Mutating a minibinder against a MOSC domain protein

The target was a MOSC domain protein from Parvibaculaceae, possibly a single domain of it: MSGRVLAIARCLVKRGPMELLRETAISLDKGVEGDPRGHKKGRQVTVISREAWEAACTDLGKELDWTTRRANVLVEGVDLAFTKHRQLRIGEVLFTIAMQTQPCFLMDEFESGLKDALKPDWRGGACCTVEKAGIIRVGDPVEVLA

The starting minibinder had 86 residues: MSRREARRLRRRIRRALRRLVRELRRAETRREHRRVIHEKDDIYDEYEFQPFLADMFQRLDDRFSALIRAFKARQARREARGEPDR

Predicted starting complex, target first:
């Protein structure tokens, strides 16, 4: 199954605003270039699907920008649910899907009810570790490998 | 880290988180609320990958979520009544 990158975002400082990028370097030790959150070994890069985000918004009855989740990469046409230990390819870059993200109390600080809306079926996205470095770009192909 | 050191750290963090729950429940201004949220987030960020703390973080996270929703509801009611922002 193949999808594509719809958007890329990072924050440059802890709890700072998310900025959109058309492309970014992905490194083995730092994840998304410039995002301080990428130094965490179990969560170097976070990926969320448009379909899952829209399902959460539908359950909330609201239209929220995807950067409210504060994830790095928005993809479409790829099912991320229950993909722990599988690999994810984005363009030339390879990741291991380490675990689902854990929506926490901060989701409700951003929007009441968002934490619960993100719990089903990995809607909050996937925490990835970098296996092969490179550059990812909006429009790049995305595939969960066997 | 020894088992004794881990138990001491866990107790210390549990006390800090329980204090933050009380402070969040009592918060009356957006500034007070935000300070507690940031302090809770800082504790999580520092210790999130310590397995012996994971259960405690999960149990208390729903408490923080509920209190956040309650605060937001109170602020919304004040705005609807035309009361000054606090």
């Amino acid at each position: 199954m193949s999808g594509r990158v719809l958007a890329i975002a990072r924050c440059l400082v802890k709890r700072g605003p998310m900025e959109l990028l058309r492309e970014t370097a992905i490194s083995l030790d730092k994840g998304v270039e410039g995002d301080p959150r990428g130094h965490k070994k179990g969560r170097q890069v976070t990926v969320i699907s448009r379909e899952a985000w829209e399902a959460a918004c539908t359950d909330l009855g609201k239209e929220l920008d995807w950067t409210t989740r504060r994830a790095n990469v928005l993809v479409e046409g790829v099912d991320l649910a229950f993909t722990k230990h599988r690999q994810l390819r984005i363009g030339e870059v390879l990741f291991t899907i380490a675990m689902q993200t854990q929506p926490c109390f901060l989701m409700d600080e951003f929007e009441s009810g968002l934490k619960d809306a993100l719990k089903p079926d990995w809607r909050g996205g996937a925490c990835c570790t970098v296996e092969k470095a490179g550059i990812i770009r909006v429009g790049d192909p995305v595939e969960v490998l066997a | 880290m020894s088992r004794r050191e881990a138990r001491r750290l866990r107790r210390r963090i549990r006390r800090a988180l329980r204090r933050l729950v009380r402070e969040l429940r009592r918060a009356e201004t957006r500034r007070e609320h935000r300070r507690v949220i940031h302090e809770k987030d800082d504790i999580y960020d520092e210790y999130e990958f310590q397995p012996f703390l994971a259960d405690m973080f999960q149990r208390l996270d729903d408490r923080f979520s509920a209190l956040i929703r309650a605060f937001k509801a109170r602020q919304a009611r004040r705005e609807a009544r035309g009361e000054p922002d606090r």

The site combined a helical stretch of the target, carrying F105, L106, D108, E109 and K115, with the basic loop residues K14, R15, K40 and R43. Binder helices 2 and 3 flanked target F105, and acidic side chains on helix 2 reached toward the loops. All structures and outcomes here reflect a prediction model's reading of the interface, and none was measured. Each mutant was compared with the parent sequence, the best design up to that point.

The first mutant, Q58H with D61L in binder helix 3, was predicted to destabilize the complex greatly. Q58 had only grazed target Q102, but D61 had rested on target C104 and F105, hydrogen-bonded to the F105 backbone and paired with K115. The mutant could not be placed reliably, plausibly because leucine can make neither polar interaction.

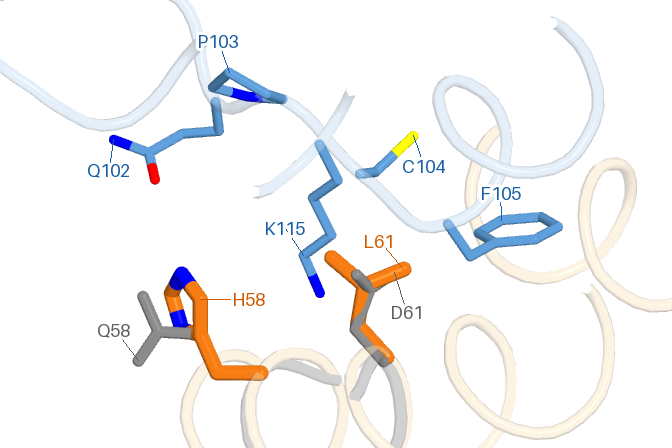
D61L and Q58H overlaid on the parent's pose near target Q102, C104, F105 and K115, with old side chains gray, new ones orange and target residues blue. Dashes in these pictures mark polar contacts in a single prediction; the description keeps to bonds found in a majority of the models.

With Y44H and E48V, the modelled interface improved. Y44 in helix 2 had lacked a steady contact, whereas histidine lay against target C104 and F105. In the following loop, valine gave up E48's salt bridges to target K40 and R43, and binder F49 shifted from target K40 to R43. The new packing may have outweighed the lost charge pairs. Both mutations entered the parent sequence.

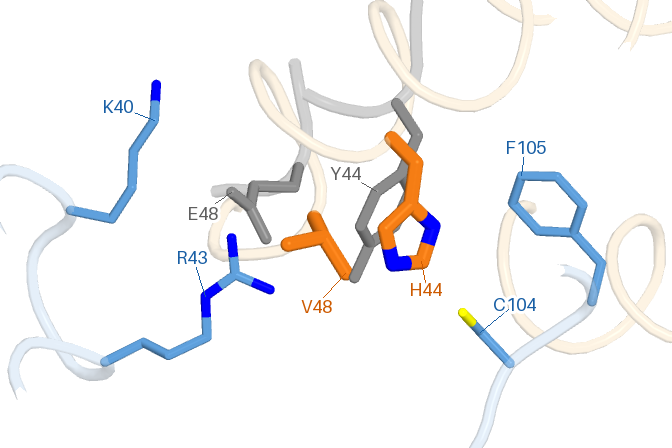
Y44H and E48V with target K40, R43, C104 and F105.

H38Y with D61S was computed to be highly unfavorable. H38 had leaned on target R15, and serine lacks the charge that D61 offered target K115. No dependable pose emerged to show which change mattered.

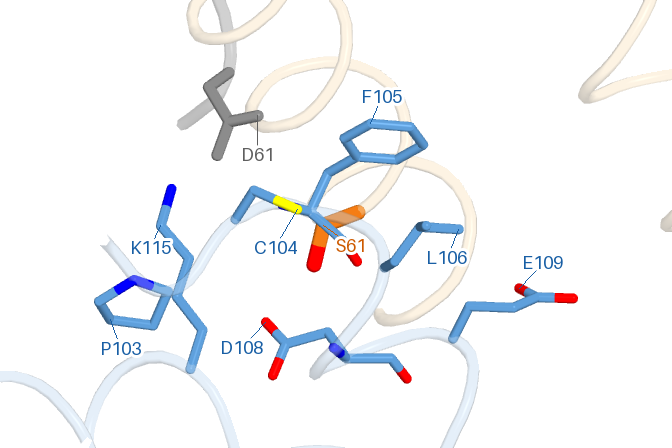
D61S overlaid on the parent's pose, near target C104, F105 and K115.

H33F and I37R, both in helix 2, made the modelled interface deteriorate sharply. H33 had hydrogen-bonded to target E109, while I37 had covered target F105 and E109. The new placement was uncertain, but phenylalanine cannot make that bond, and arginine may be a poor substitute for a compact hydrophobic side chain.

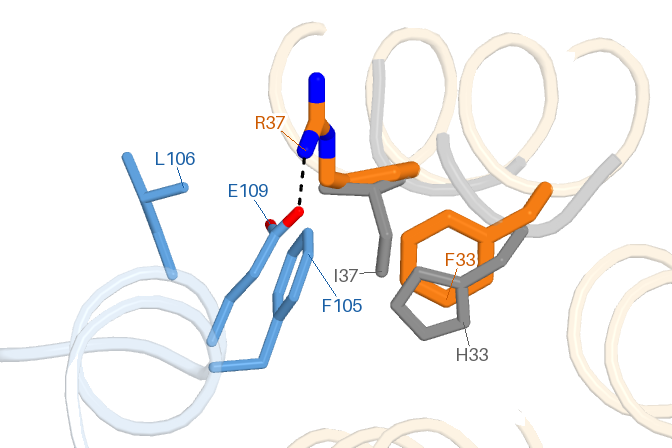
I37R and H33F beside target F105, L106 and E109.

Pairing D61S with K72R was predicted to destabilize the complex severely, and left no trustworthy pose. K72 in helix 3 had donated a hydrogen bond to the backbone of target E109. Arginine could in principle do the same, so suspicion fell on the missing aspartate.

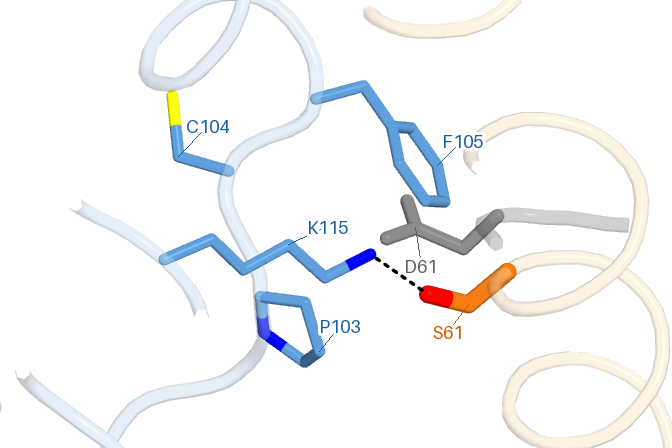
D61S with target P103, C104, F105 and K115.

V48L together with D61S was computed to be very unfavorable, and the binder's position was unresolved. Since V48 had no steady contact to lose, the likelier cause was again the loss of D61's salt bridge to target K115.

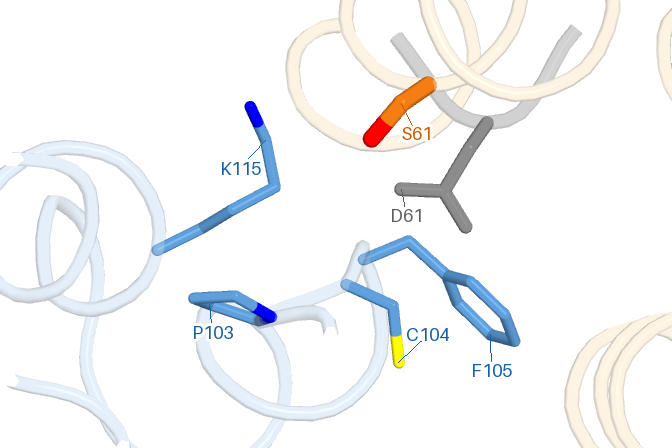
Target P103, C104, F105 and K115 around the D61S mutation.

Under F64Y and S65Q in helix 3, the modelled interface deteriorated badly. F64 had sat against target F105, and S65 had just brushed target F105, D108 and K115. Added polar bulk might have crowded this spot, though there was no reliable structure to confirm it.

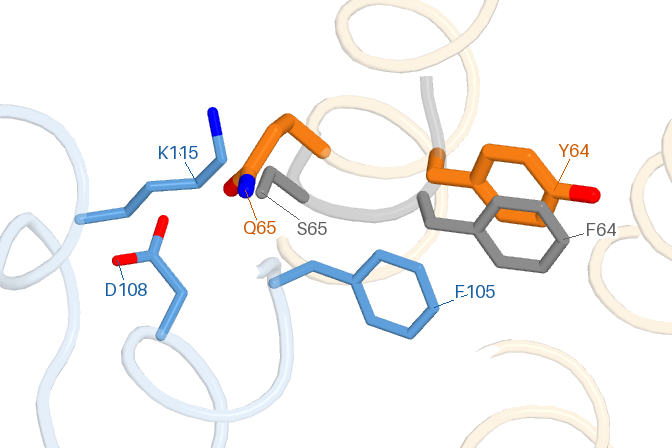
S65Q and F64Y near target F105, D108 and K115.

I37L with D41E in helix 2 was predicted to destabilize the complex strongly. Leucine kept I37's contacts with target F105 and E109 and added L106, while glutamate preserved the salt bridge to target R15. Elsewhere, hydrogen bonds involving backbone atoms appeared, but binder H44 came away from target F105. These modest shifts did not explain so large a penalty.

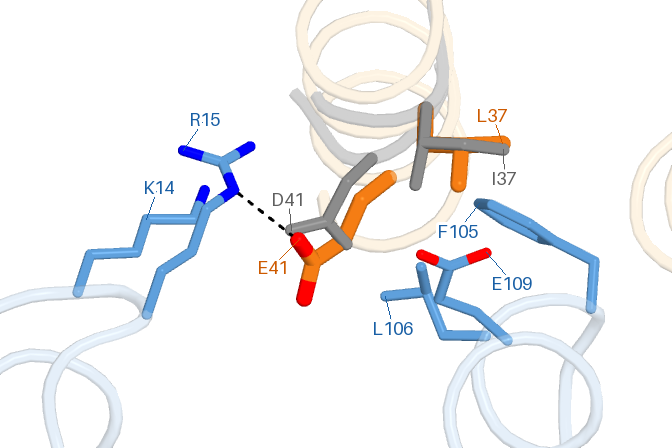
D41E and I37L with target K14, R15, F105, L106 and E109.

The binder mutations K40A and F64L were computed to be favorable. Both positions, one on each helix, touched target F105 before and after, and binder S65 gained a hydrogen bond to target D108. Smaller nonpolar side chains may have let the helices settle better around the ring, although neither mutation was tested alone. This mutant became the parent sequence.

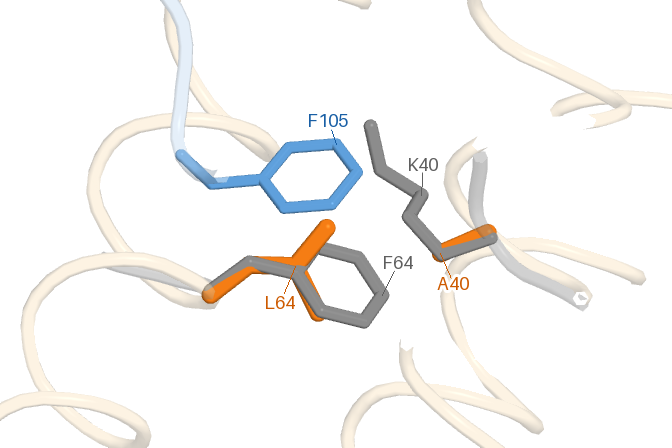
Binder K40A and F64L beside target F105.

D55P and K72R in helix 3 left the modelled interface about as good as before. Position 55 had no lasting target contact as either residue. Arginine kept the hydrogen bond to the target E109 backbone and traded packing against that residue for a hydrogen bond to target S112, apparently an even exchange. The parent sequence was retained.

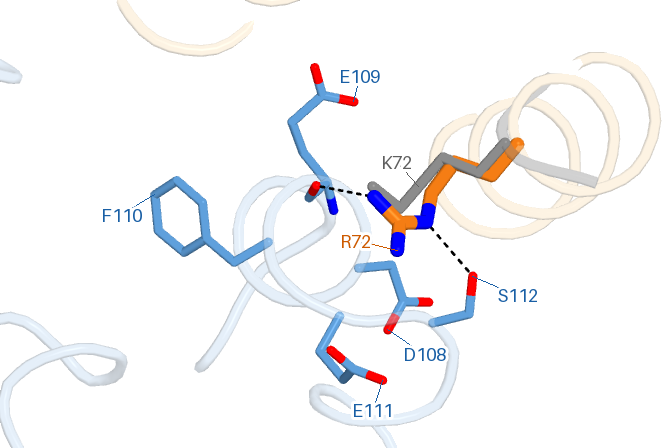
K72R with target D108 through S112.

D41G with D61S was predicted to destabilize the complex. The salt bridges to target R15 and K115 both disappeared, as did D61's packing. Glycine made a backbone hydrogen bond with target R15, serine still reached the target F105 backbone, and binder D45 switched from target K14 to R15. On this parent a pose survived D61S, but the remaining bonds seemed not to repay the lost charges.

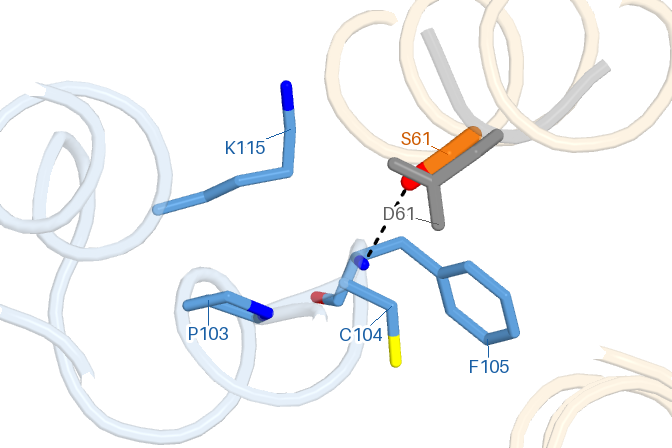
D61S beside target C104, F105 and K115.

D62P and R69M caused a steep deterioration of the modelled interface, with no credible pose. D62 had paired with target K115, and R69 had paired with target D108 while touching S112. Both charges were removed, and proline may also have distorted helix 3.

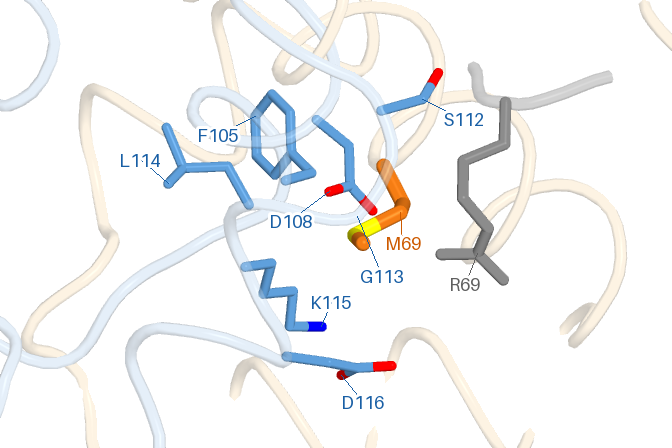
R69M overlaid on the parent's pose, near target D108, S112 and K115.

F49T with L64I was computed to be roughly neutral and was not carried forward. In the binder loop, threonine touched target G42 in place of F49's contacts with target R43 and M99. Isoleucine met target F105 as leucine had. Both positions appeared to allow some variety.

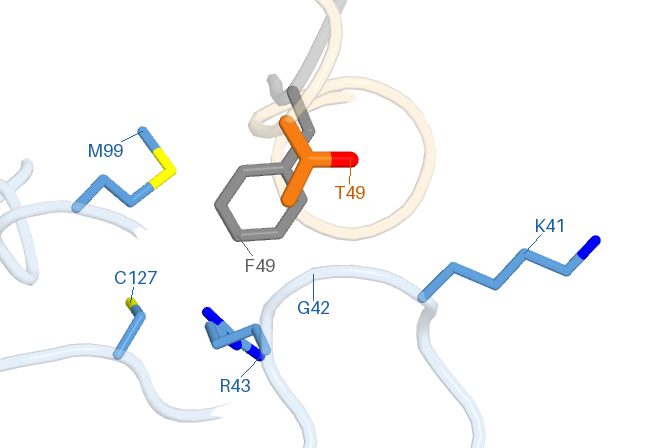
F49T with target G42, R43 and M99.

I37K and D45E in helix 2 were predicted to destabilize the complex markedly. Lysine kept I37's contacts and formed a salt bridge with target E109, but the hydrogen bonds from binder H33 to target E109 and binder S65 to target D108 were lost. Glutamate retained D45's pairing with target K14, dropped the one with R43 and touched target K40. The new charge pair may have come at the expense of the surrounding network.

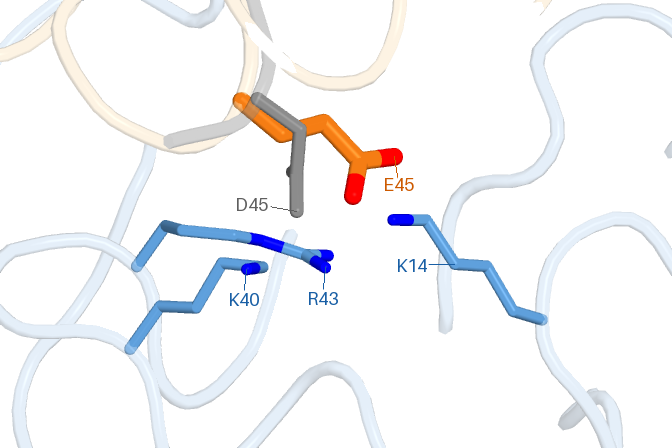
D45E among target K14, K40 and R43.

With I37A and D42N, the modelled interface deteriorated greatly. Alanine scarcely reached target F105 and E109, which isoleucine had covered. Further along helix 2, asparagine made hydrogen bonds to target K14 and R15 where D42 had made salt bridges. Reduced burial and lost charge could each have contributed.

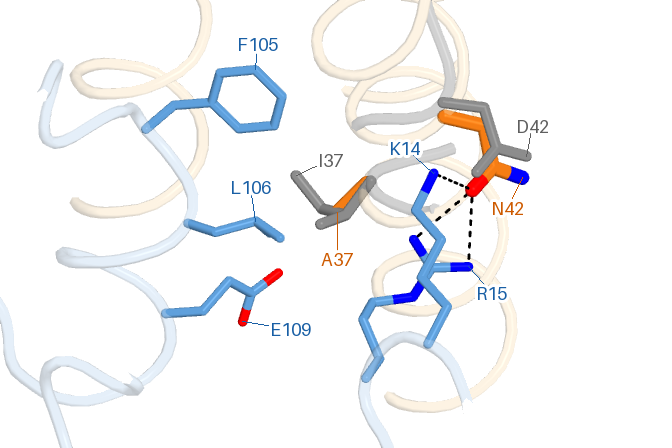
D42N and I37A with target K14, R15, F105, L106 and E109.

A40R with F49Y was computed to be strongly unfavorable. Arginine still touched target F105, and tyrosine kept target R43 but lost M99. Binder S65 also lost its hydrogen bond to target D108. A long cationic side chain back at position 40 may have undone the fit around the ring, though the tyrosine could share the blame.

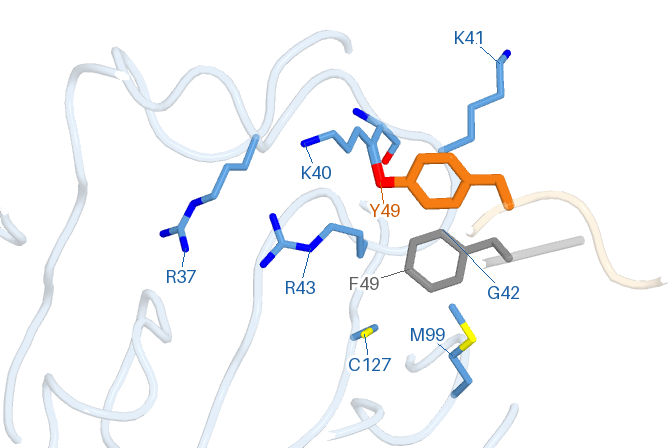
F49Y near target K40, G42, R43 and M99.

D41E and L64F were predicted to leave the stability of the complex essentially unchanged, so the parent sequence stayed. Glutamate kept the salt bridge to target R15 and added packing on R15 and L106. Position 64 remained on target F105, while binder I37 lost that contact. This tolerance hinted that I37L had driven the earlier penalty and K40A the earlier gain, without isolating either.

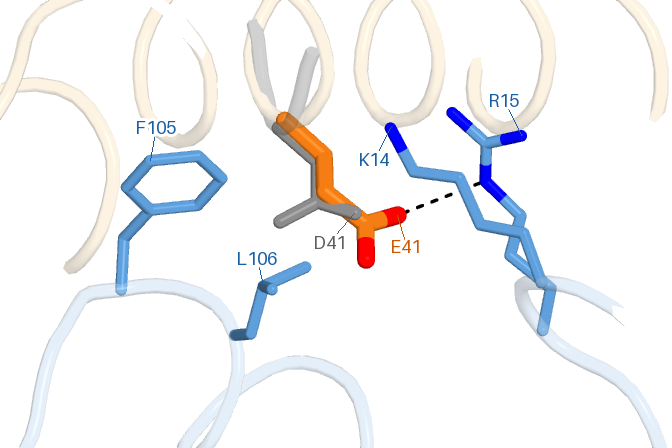
D41E with target K14, R15, F105 and L106.

D62I and S65F in helix 3 made the modelled interface deteriorate severely. Isoleucine forfeited the salt bridge to target K115, and phenylalanine lay against target D108 without serine's hydrogen bond. Despite some new contacts elsewhere, binder D61 lost its hold on target C104 and the F105 backbone, suggesting that the bulky ring had displaced the helix.

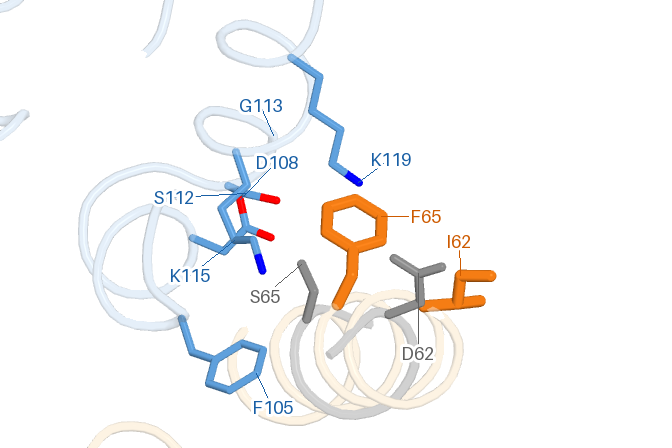
S65F and D62I near target F105, D108, S112 and K115.

The best design carried K40A, Y44H, E48V and F64L. Its interface was modelled with confidence and computed to be far more favorable than that of the start. Its sequence was: MSRREARRLRRRIRRALRRLVRELRRAETRREHRRVIHEADDIHDEYVFQPFLADMFQRLDDRLSALIRAFKARQARREARGEPDR

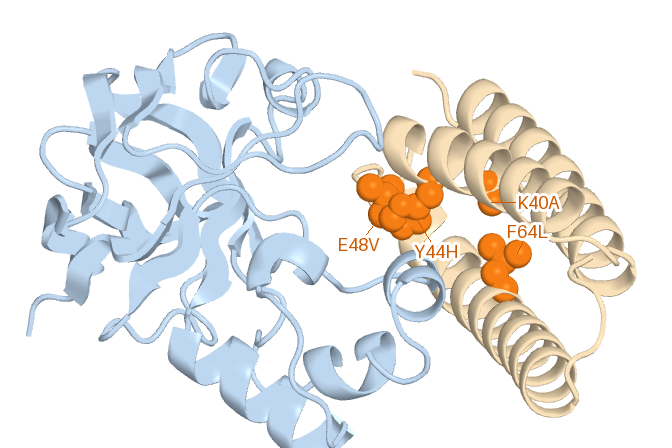
The whole final complex, with the target pale blue, the binder pale orange and side chains that differ from the start as orange spheres.

Overall, the predictions favored a binder that enclosed target F105 with mostly compact side chains: I37, A40, H44, L64 and I68. Around that core they favored complementary charge, with binder D41, D42, D45 and E46 facing target K14, R15, K40 and R43, binder D61 and D62 facing target K115, and binder R69 facing target D108. Hydrogen bonds from binder H33 and K72 to target E109, and from a small S65 to target D108, completed the rim.

There appeared to be room for glutamate at binder position 41, threonine at 49, isoleucine or phenylalanine at 64, and arginine at 72. Every mutant that replaced I37 or D61 fared worse. With the caution that mutations always came in pairs, the predictions also argued against removing the acids at 41, 42 or 62, placing a long cationic residue at 40, or adding bulk at 65.